The target was an N-acetyltransferase from Staphylococcaceae.

Target sequence: MSTLAIKYKDEFLGVVTAYWEDKKSRWIECGIVIYKSNEWEKGLGYRIFKEWIYYLFQETNANRIGISTWSGNIRMVKVAKKVGMIEEGRIRQGRFVRGSFYDAIRMGILREEWNNL

Starting nanobody (VHH), numbered sequentially along the chain: QVQLVESGGGMVQPGGSLRLSCAASGFTTNVVFMSWVRRAPGKGPEWVSTILSQNPSPSYADSVKGRFTISRDNAKNTLYLQMNSLKPEDTALYYCTALIQERHGGFHDFVEYWGQGTQVTVSS

All structures and binding effects described here were predicted by computation, and none was measured.

## Round 1: Leu52 and Asp109

The binder substitutions Leu52Trp and Asp109Phe together made predicted binding far weaker. In the starting design, Leu52 in CDR2 lay against target Ala5, and Asp109 in CDR3 formed a salt bridge with target Arg95. The variant could not be placed reliably on the target, so its contacts were unknown.

Phenylalanine cannot supply the negative charge for that bridge, and tryptophan may have been too bulky for the space beside Ala5. Either could have contributed. The starting design remained the parent, the best design so far and the basis for the next round.

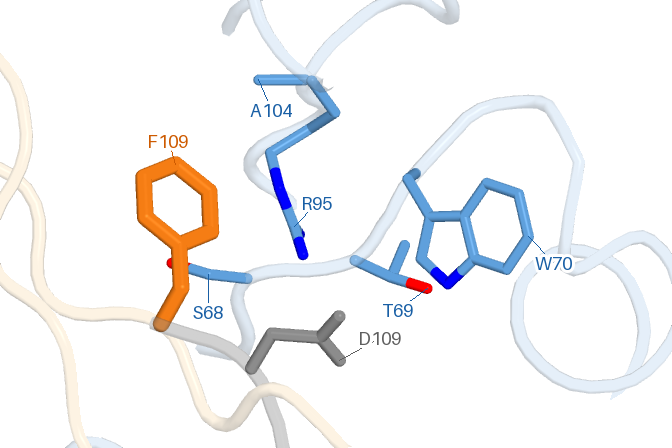
Asp109Phe, with the old side chain in gray, the new one in orange, and target residues including Trp70 and Arg95 in blue. These views use one predicted model apiece and draw its polar contacts as dashes; the discussion ignores those that don't recur across predictions.

## Round 2: Leu99 and Asp109

Leu99Gln and Asp109Glu, both in CDR3, left predicted affinity about the same. Glutamine at position 99 touched target Val33, as leucine had. Glutamate, one methylene longer than aspartate, preserved the salt bridge to target Arg95 and also reached target Thr69 and Trp70. Nearby, binder His108 lost its packing against target Ser68.

Both substitutions may have been harmless, or a gain from one may have offset a loss from the other. Neither was carried forward from this round.

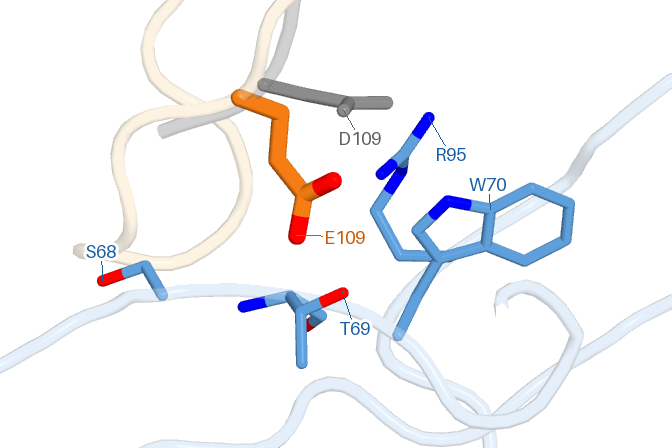
Asp109Glu beside target Ser68, Thr69, Trp70 and Arg95.

## Round 3: Thr50 and Arg103

With Thr50Leu in CDR2 and Arg103Met in CDR3, predicted affinity fell. The parent's Thr50 rested against target Phe12, and its Arg103 against target Tyr19. No dependable model of the new complex emerged.

Hydrophobic side chains often suit aromatic neighbors, but shape also matters. Leucine might have crowded Phe12, while methionine lacks the flat, charged guanidinium group with which arginine can engage a ring. The two effects could not be separated, and the parent was retained.

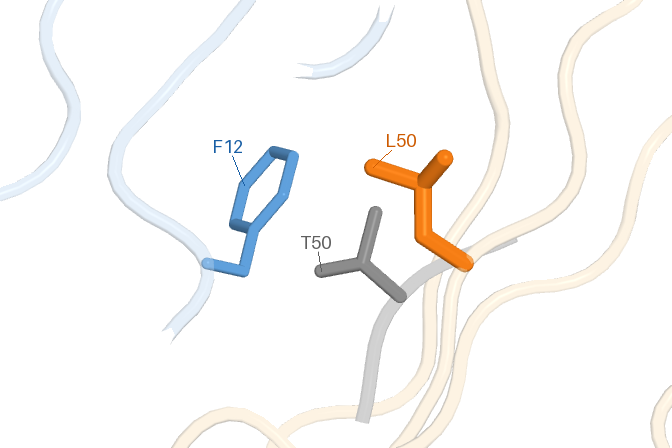
Thr50Leu next to target Phe12.

## Round 4: Phe33 and Leu52

The variant carrying Phe33Leu and Leu52Phe was expected to be a weaker binder than the parent. Binder Phe33, in CDR1, had contacted a hydrophobic patch formed by target Phe12, Val15 and Tyr35, while Leu52 had met target Ala5. The variant's position was too uncertain for new contacts to be assigned.

Leucine may have covered the patch less well than a ring did. Position 52 had also received an aromatic residue for a second time, again with a loss, although a companion substitution clouded the interpretation each time. The pair was discarded.

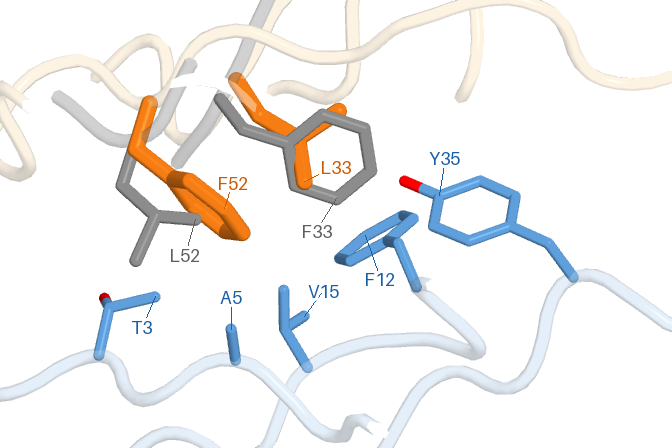
Leu52Phe and Phe33Leu with target Thr3, Ala5, Phe12, Val15 and Tyr35.

## Round 5: Phe33 and Ser57

For Phe33Asp combined with Ser57Thr, the predicted effect was strongly negative. Ser57 in CDR2 had only grazed target Lys7, whereas Phe33 had sat on the hydrophobic patch around target Phe12 and Val15. Once more, no trustworthy bound arrangement was found.

Burying a carboxylate among nonpolar groups strips it of water without providing a countercharge. That made aspartate the likelier cause, though the milder change to threonine was not tested alone. The parent stayed in place.

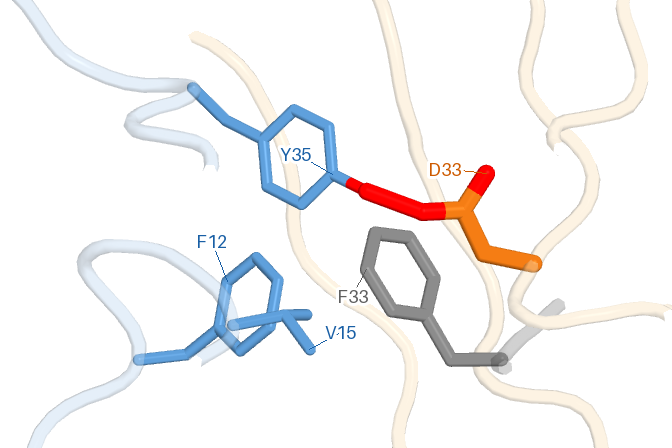
Phe33Asp with target Phe12, Val15 and Tyr35.

## Round 6: His108

The single CDR3 substitution His108Trp produced no appreciable change in predicted binding. Histidine had hydrogen-bonded to target Tyr19 and Ser68 and packed against both, as well as against Glu29. Tryptophan kept only the packing with Tyr19. Elsewhere, binder His104 gained contact with target Arg95, binder Gln101 left target Met1, and the backbone of binder Gly106 lost its hydrogen bond to target Arg106.

These losses did not readily explain a neutral outcome. The broad indole ring and the new His104 contact may have compensated for them. Histidine was kept.

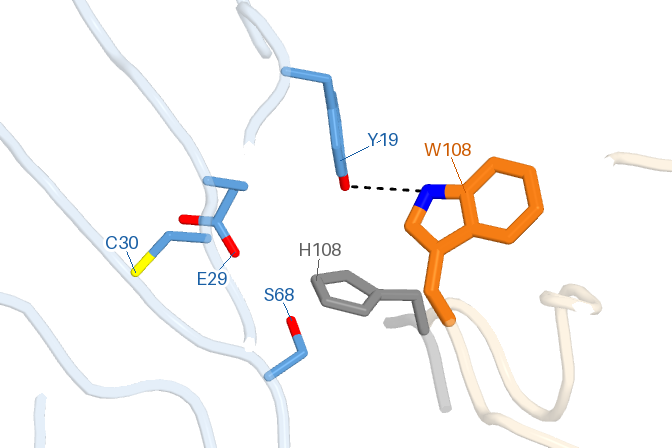
His108Trp among target Tyr19, Glu29, Cys30 and Ser68.

## Round 7: Gly106 and Asp109

Gly106Glu and Asp109Gln gave a lower predicted affinity. In the parent, these CDR3 residues each engaged a target arginine: Gly106 through a backbone hydrogen bond to Arg106, and Asp109 through its salt bridge to Arg95. The variant yielded no reliable complex to inspect.

Glutamine can form hydrogen bonds but has no charge to pair with arginine. Glycine permits backbone angles that are difficult for other residues, so replacing it may also have strained the loop. Although the loop's net charge was preserved, that was evidently not enough, and both substitutions were dropped.

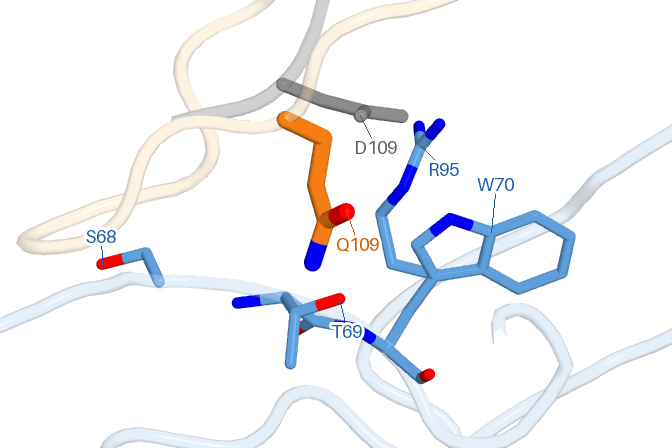
Asp109Gln near target Ser68, Thr69, Trp70 and Arg95.

## Round 8: Phe33 and Ser57

When Phe33Tyr was paired with Ser57Asp, predicted affinity rose. Binder Tyr33 maintained the packing against target Phe12 and Val15, though not against Tyr35. Asp57 turned a marginal contact with target Lys7 into a salt bridge.

Unlike the leucine and aspartate tried earlier at position 33, tyrosine preserved an aromatic ring on the hydrophobic patch. The new charge pair was a plausible source of the gain, but the credit could not be divided. The double variant became the parent.

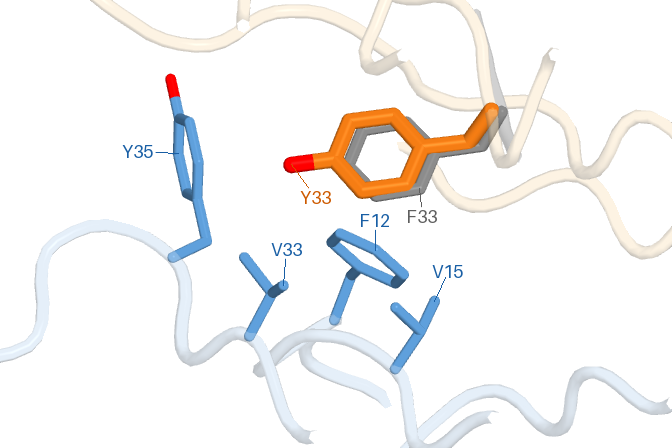
Phe33Tyr with target Phe12, Val15, Val33 and Tyr35.

## Round 9: Phe110

Phe110Tyr, in CDR3, made predicted binding stronger. In the parent, Phe110 lay against target Thr17 and Val33. Tyrosine held both contacts, added a hydrogen bond to Thr17 and packed against target Gly31. Binder Gln101 also came into contact with target Tyr19.

Because it was made alone, this substitution could be credited with the improvement. The added hydroxyl appeared to suit a site where a polar threonine bordered a nonpolar surface, providing a hydrogen bond without sacrificing the ring. Tyr110 was carried forward.

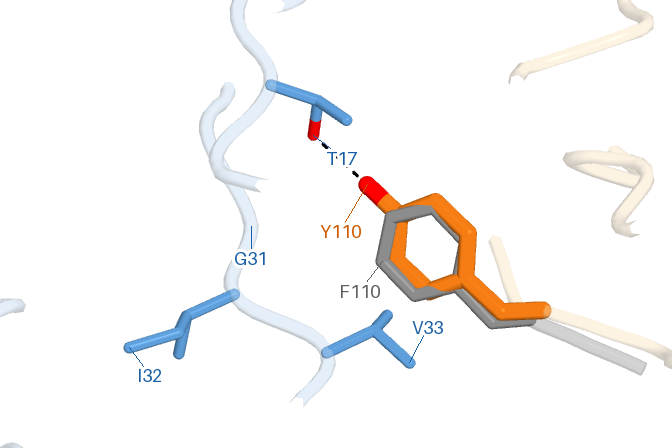
Phe110Tyr beside target Thr17, Gly31, Ile32 and Val33.

## Round 10: Asn30 and His108

Asn30Trp with His108Leu had a negative predicted effect. In CDR1, Asn30 had scarcely reached target Met1, whereas tryptophan lay against both Met1 and Thr3. Leu108 still touched target Tyr19 but lost histidine's hydrogen bonds with target Tyr19, Cys30 and Ser68. Its neighbors loosened too: binder Gln101 and Arg103 lost contact with Tyr19, and binder Phe107 with target Ile105.

The disturbance across CDR3 probably outweighed any benefit near the target's N-terminus. Since tryptophan had been tolerated at position 108 without histidine's hydrogen bonds, leucine's lack of a flat ring may have mattered more than its lack of polarity. Neither substitution was adopted.

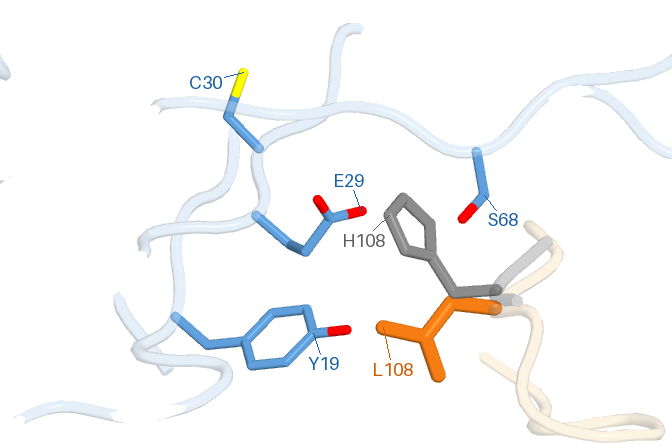
His108Leu with target Tyr19, Glu29, Cys30 and Ser68.

## Round 11: Asn55

After Asn55Leu in CDR2, predicted affinity was essentially unchanged. Asparagine and leucine alike only brushed target Thr3 and Leu4. A hydrophobic side chain helps mainly when it becomes buried, and this position seemed too peripheral for that. The parent kept Asn55.

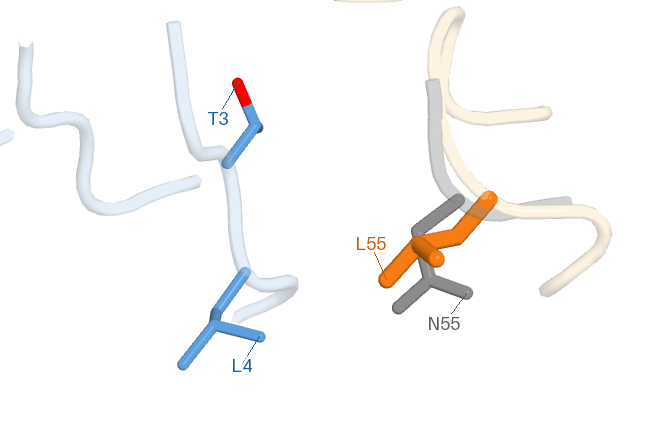
Asn55Leu near target Thr3 and Leu4.

## Round 12: Pro58 and Asp109

Pro58Thr and Asp109Glu produced a design that was expected to be a stronger binder. Pro58 in CDR2 had made only glancing contact with target Lys7, but Thr58 formed a backbone hydrogen bond to it. In CDR3, Glu109 retained the salt bridge with target Arg95 and added packing against it, which aspartate lacked in this parent.

Replacing proline frees the backbone and restores its amide hydrogen, either of which could have favored the new bond. Asp109Glu had brought no net gain in round 2, which hinted at a role for Thr58, but the parent and companion substitution had differed there. Both substitutions passed into the new parent.

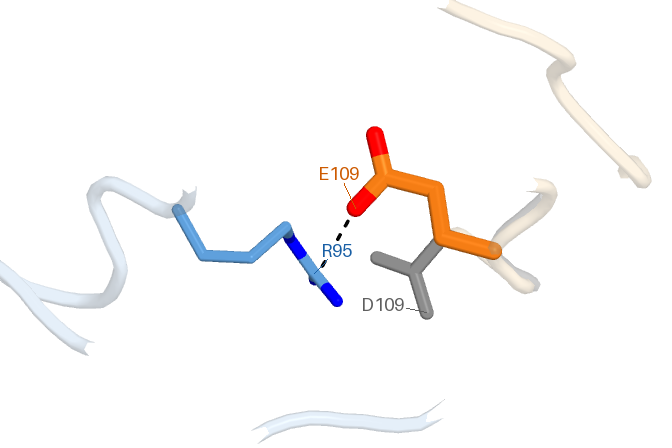
Asp109Glu next to target Arg95.

## Round 13: Arg103

With Arg103Gly alone, predicted affinity fell sharply. Arginine had rested against target Tyr19, and glycine made no persistent contact with the target. Binder Gln101 also lost its packing against target Met1 and Tyr19, and binder His108 its packing against target Glu29.

This spread of losses suggested that arginine both covered Tyr19 and helped to hold CDR3 in shape. Glycine's flexibility may have added to the cost of ordering the loop. Arg103 was retained.

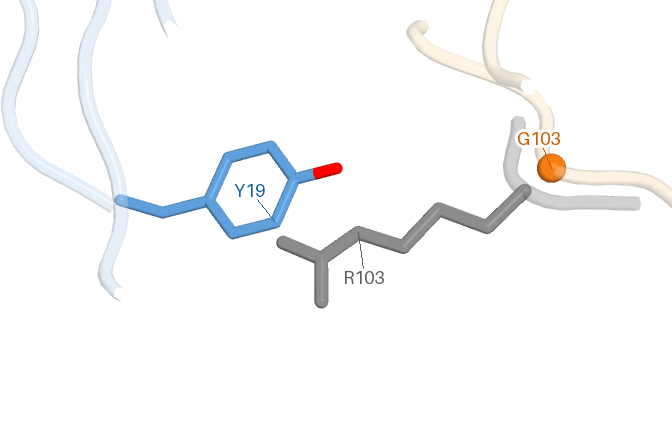
Arg103Gly beside target Tyr19.

## Round 14: Asn30 and His108

Asn30Leu and His108Gly led to much weaker predicted binding. Leu30 made firmer contact with target Met1 than asparagine had. The parent's His108, however, had fitted among target Tyr19, Glu29, Ile67 and Ser68, and glycine kept just a faint contact with Ser68. Binder Arg103 gained a hydrogen bond to Tyr19 and a salt bridge with target Glu21, but these did not rescue the design.

The series of tryptophan, leucine and glycine was consistent with a need for a ring to fill the site at position 108, although the latter two came with changes at position 30. The parent was unchanged.

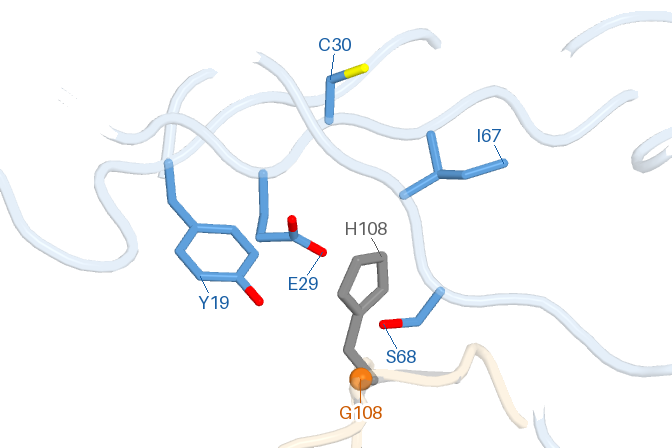
His108Gly among target Tyr19, Glu29, Cys30, Ile67 and Ser68.

## Round 15: Gln101 and Tyr110

For Gln101Ile together with Tyr110Gln, both in CDR3, predicted affinity was far lower. Ile101 preserved the contacts with target Met1 and Tyr19. Gln110 still hydrogen-bonded to target Thr17 but lost the ring's packing against target Thr17, Gly31 and Val33.

The binder also shifted on the target. Its Tyr33 and Ser35 gained hydrogen bonds to target Tyr35, while its Val32, Tyr33 and Leu52 parted from target Val15, Phe12 and Ala5, respectively. A hydrogen bond at position 110 was apparently no replacement for aromatic packing, though Ile101 may have shared responsibility. The variant was set aside.

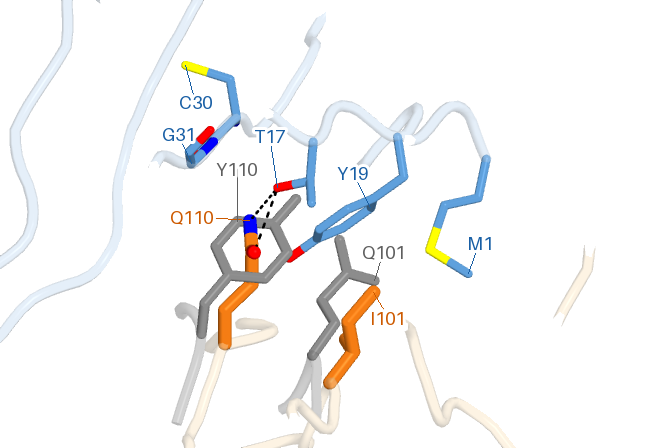
Tyr110Gln and Gln101Ile, with the old binder laid onto the new pose, near target Met1, Thr17, Tyr19 and Gly31.

## The final design and the target's preferences

The best design was the one made in round 12, carrying Phe33Tyr, Ser57Asp, Pro58Thr, Asp109Glu and Phe110Tyr. Its predicted binding was far stronger than that of the starting nanobody, and its interface was modelled with moderate confidence.

Final sequence: QVQLVESGGGMVQPGGSLRLSCAASGFTTNVVYMSWVRRAPGKGPEWVSTILSQNPDTSYADSVKGRFTISRDNAKNTLYLQMNSLKPEDTALYYCTALIQERHGGFHEYVEYWGQGTQVTVSS

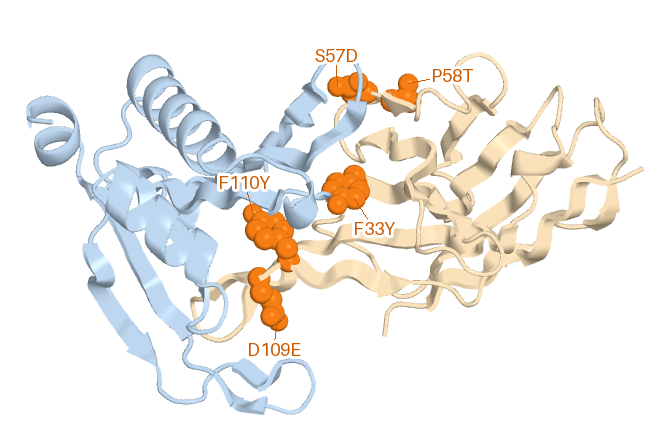
The final complex, with the target in pale blue, the binder in pale orange, and the side chains that differ from the start as orange spheres.

The predictions favored a binder that covered the target's strands with rings and nonpolar groups while pairing with nearby charges. On one side, an aromatic residue at binder position 33 joined Val32, Trp47 and Thr50 over the patch around target Phe12 and Val15, and binder Leu52 met target Thr3 and Ala5. Target Lys7 was best served by an acidic residue at position 57, with hydrogen bonds from Ser59 and the backbone of Thr58.

In CDR3, the predictions favored arginine at 103 and histidine, or about equally tryptophan, at 108 against target Tyr19. They also favored an acidic residue at 109 for target Arg95, and tyrosine at 110 for both packing and a hydrogen bond to target Thr17. Binder Phe107 made broad contact around target Ile91 and Ile105 but was never varied.

The clearest change to avoid was glycine at 103. Paired substitutions also argued, less directly, against losing the rings at 33, 108 or 110, removing the charge at 109, enlarging 50 or 52, and replacing Gly106. New contacts elsewhere generally did not repay the loss of central packing, and predicted affinity rose when that packing was largely preserved and a matching polar interaction was added.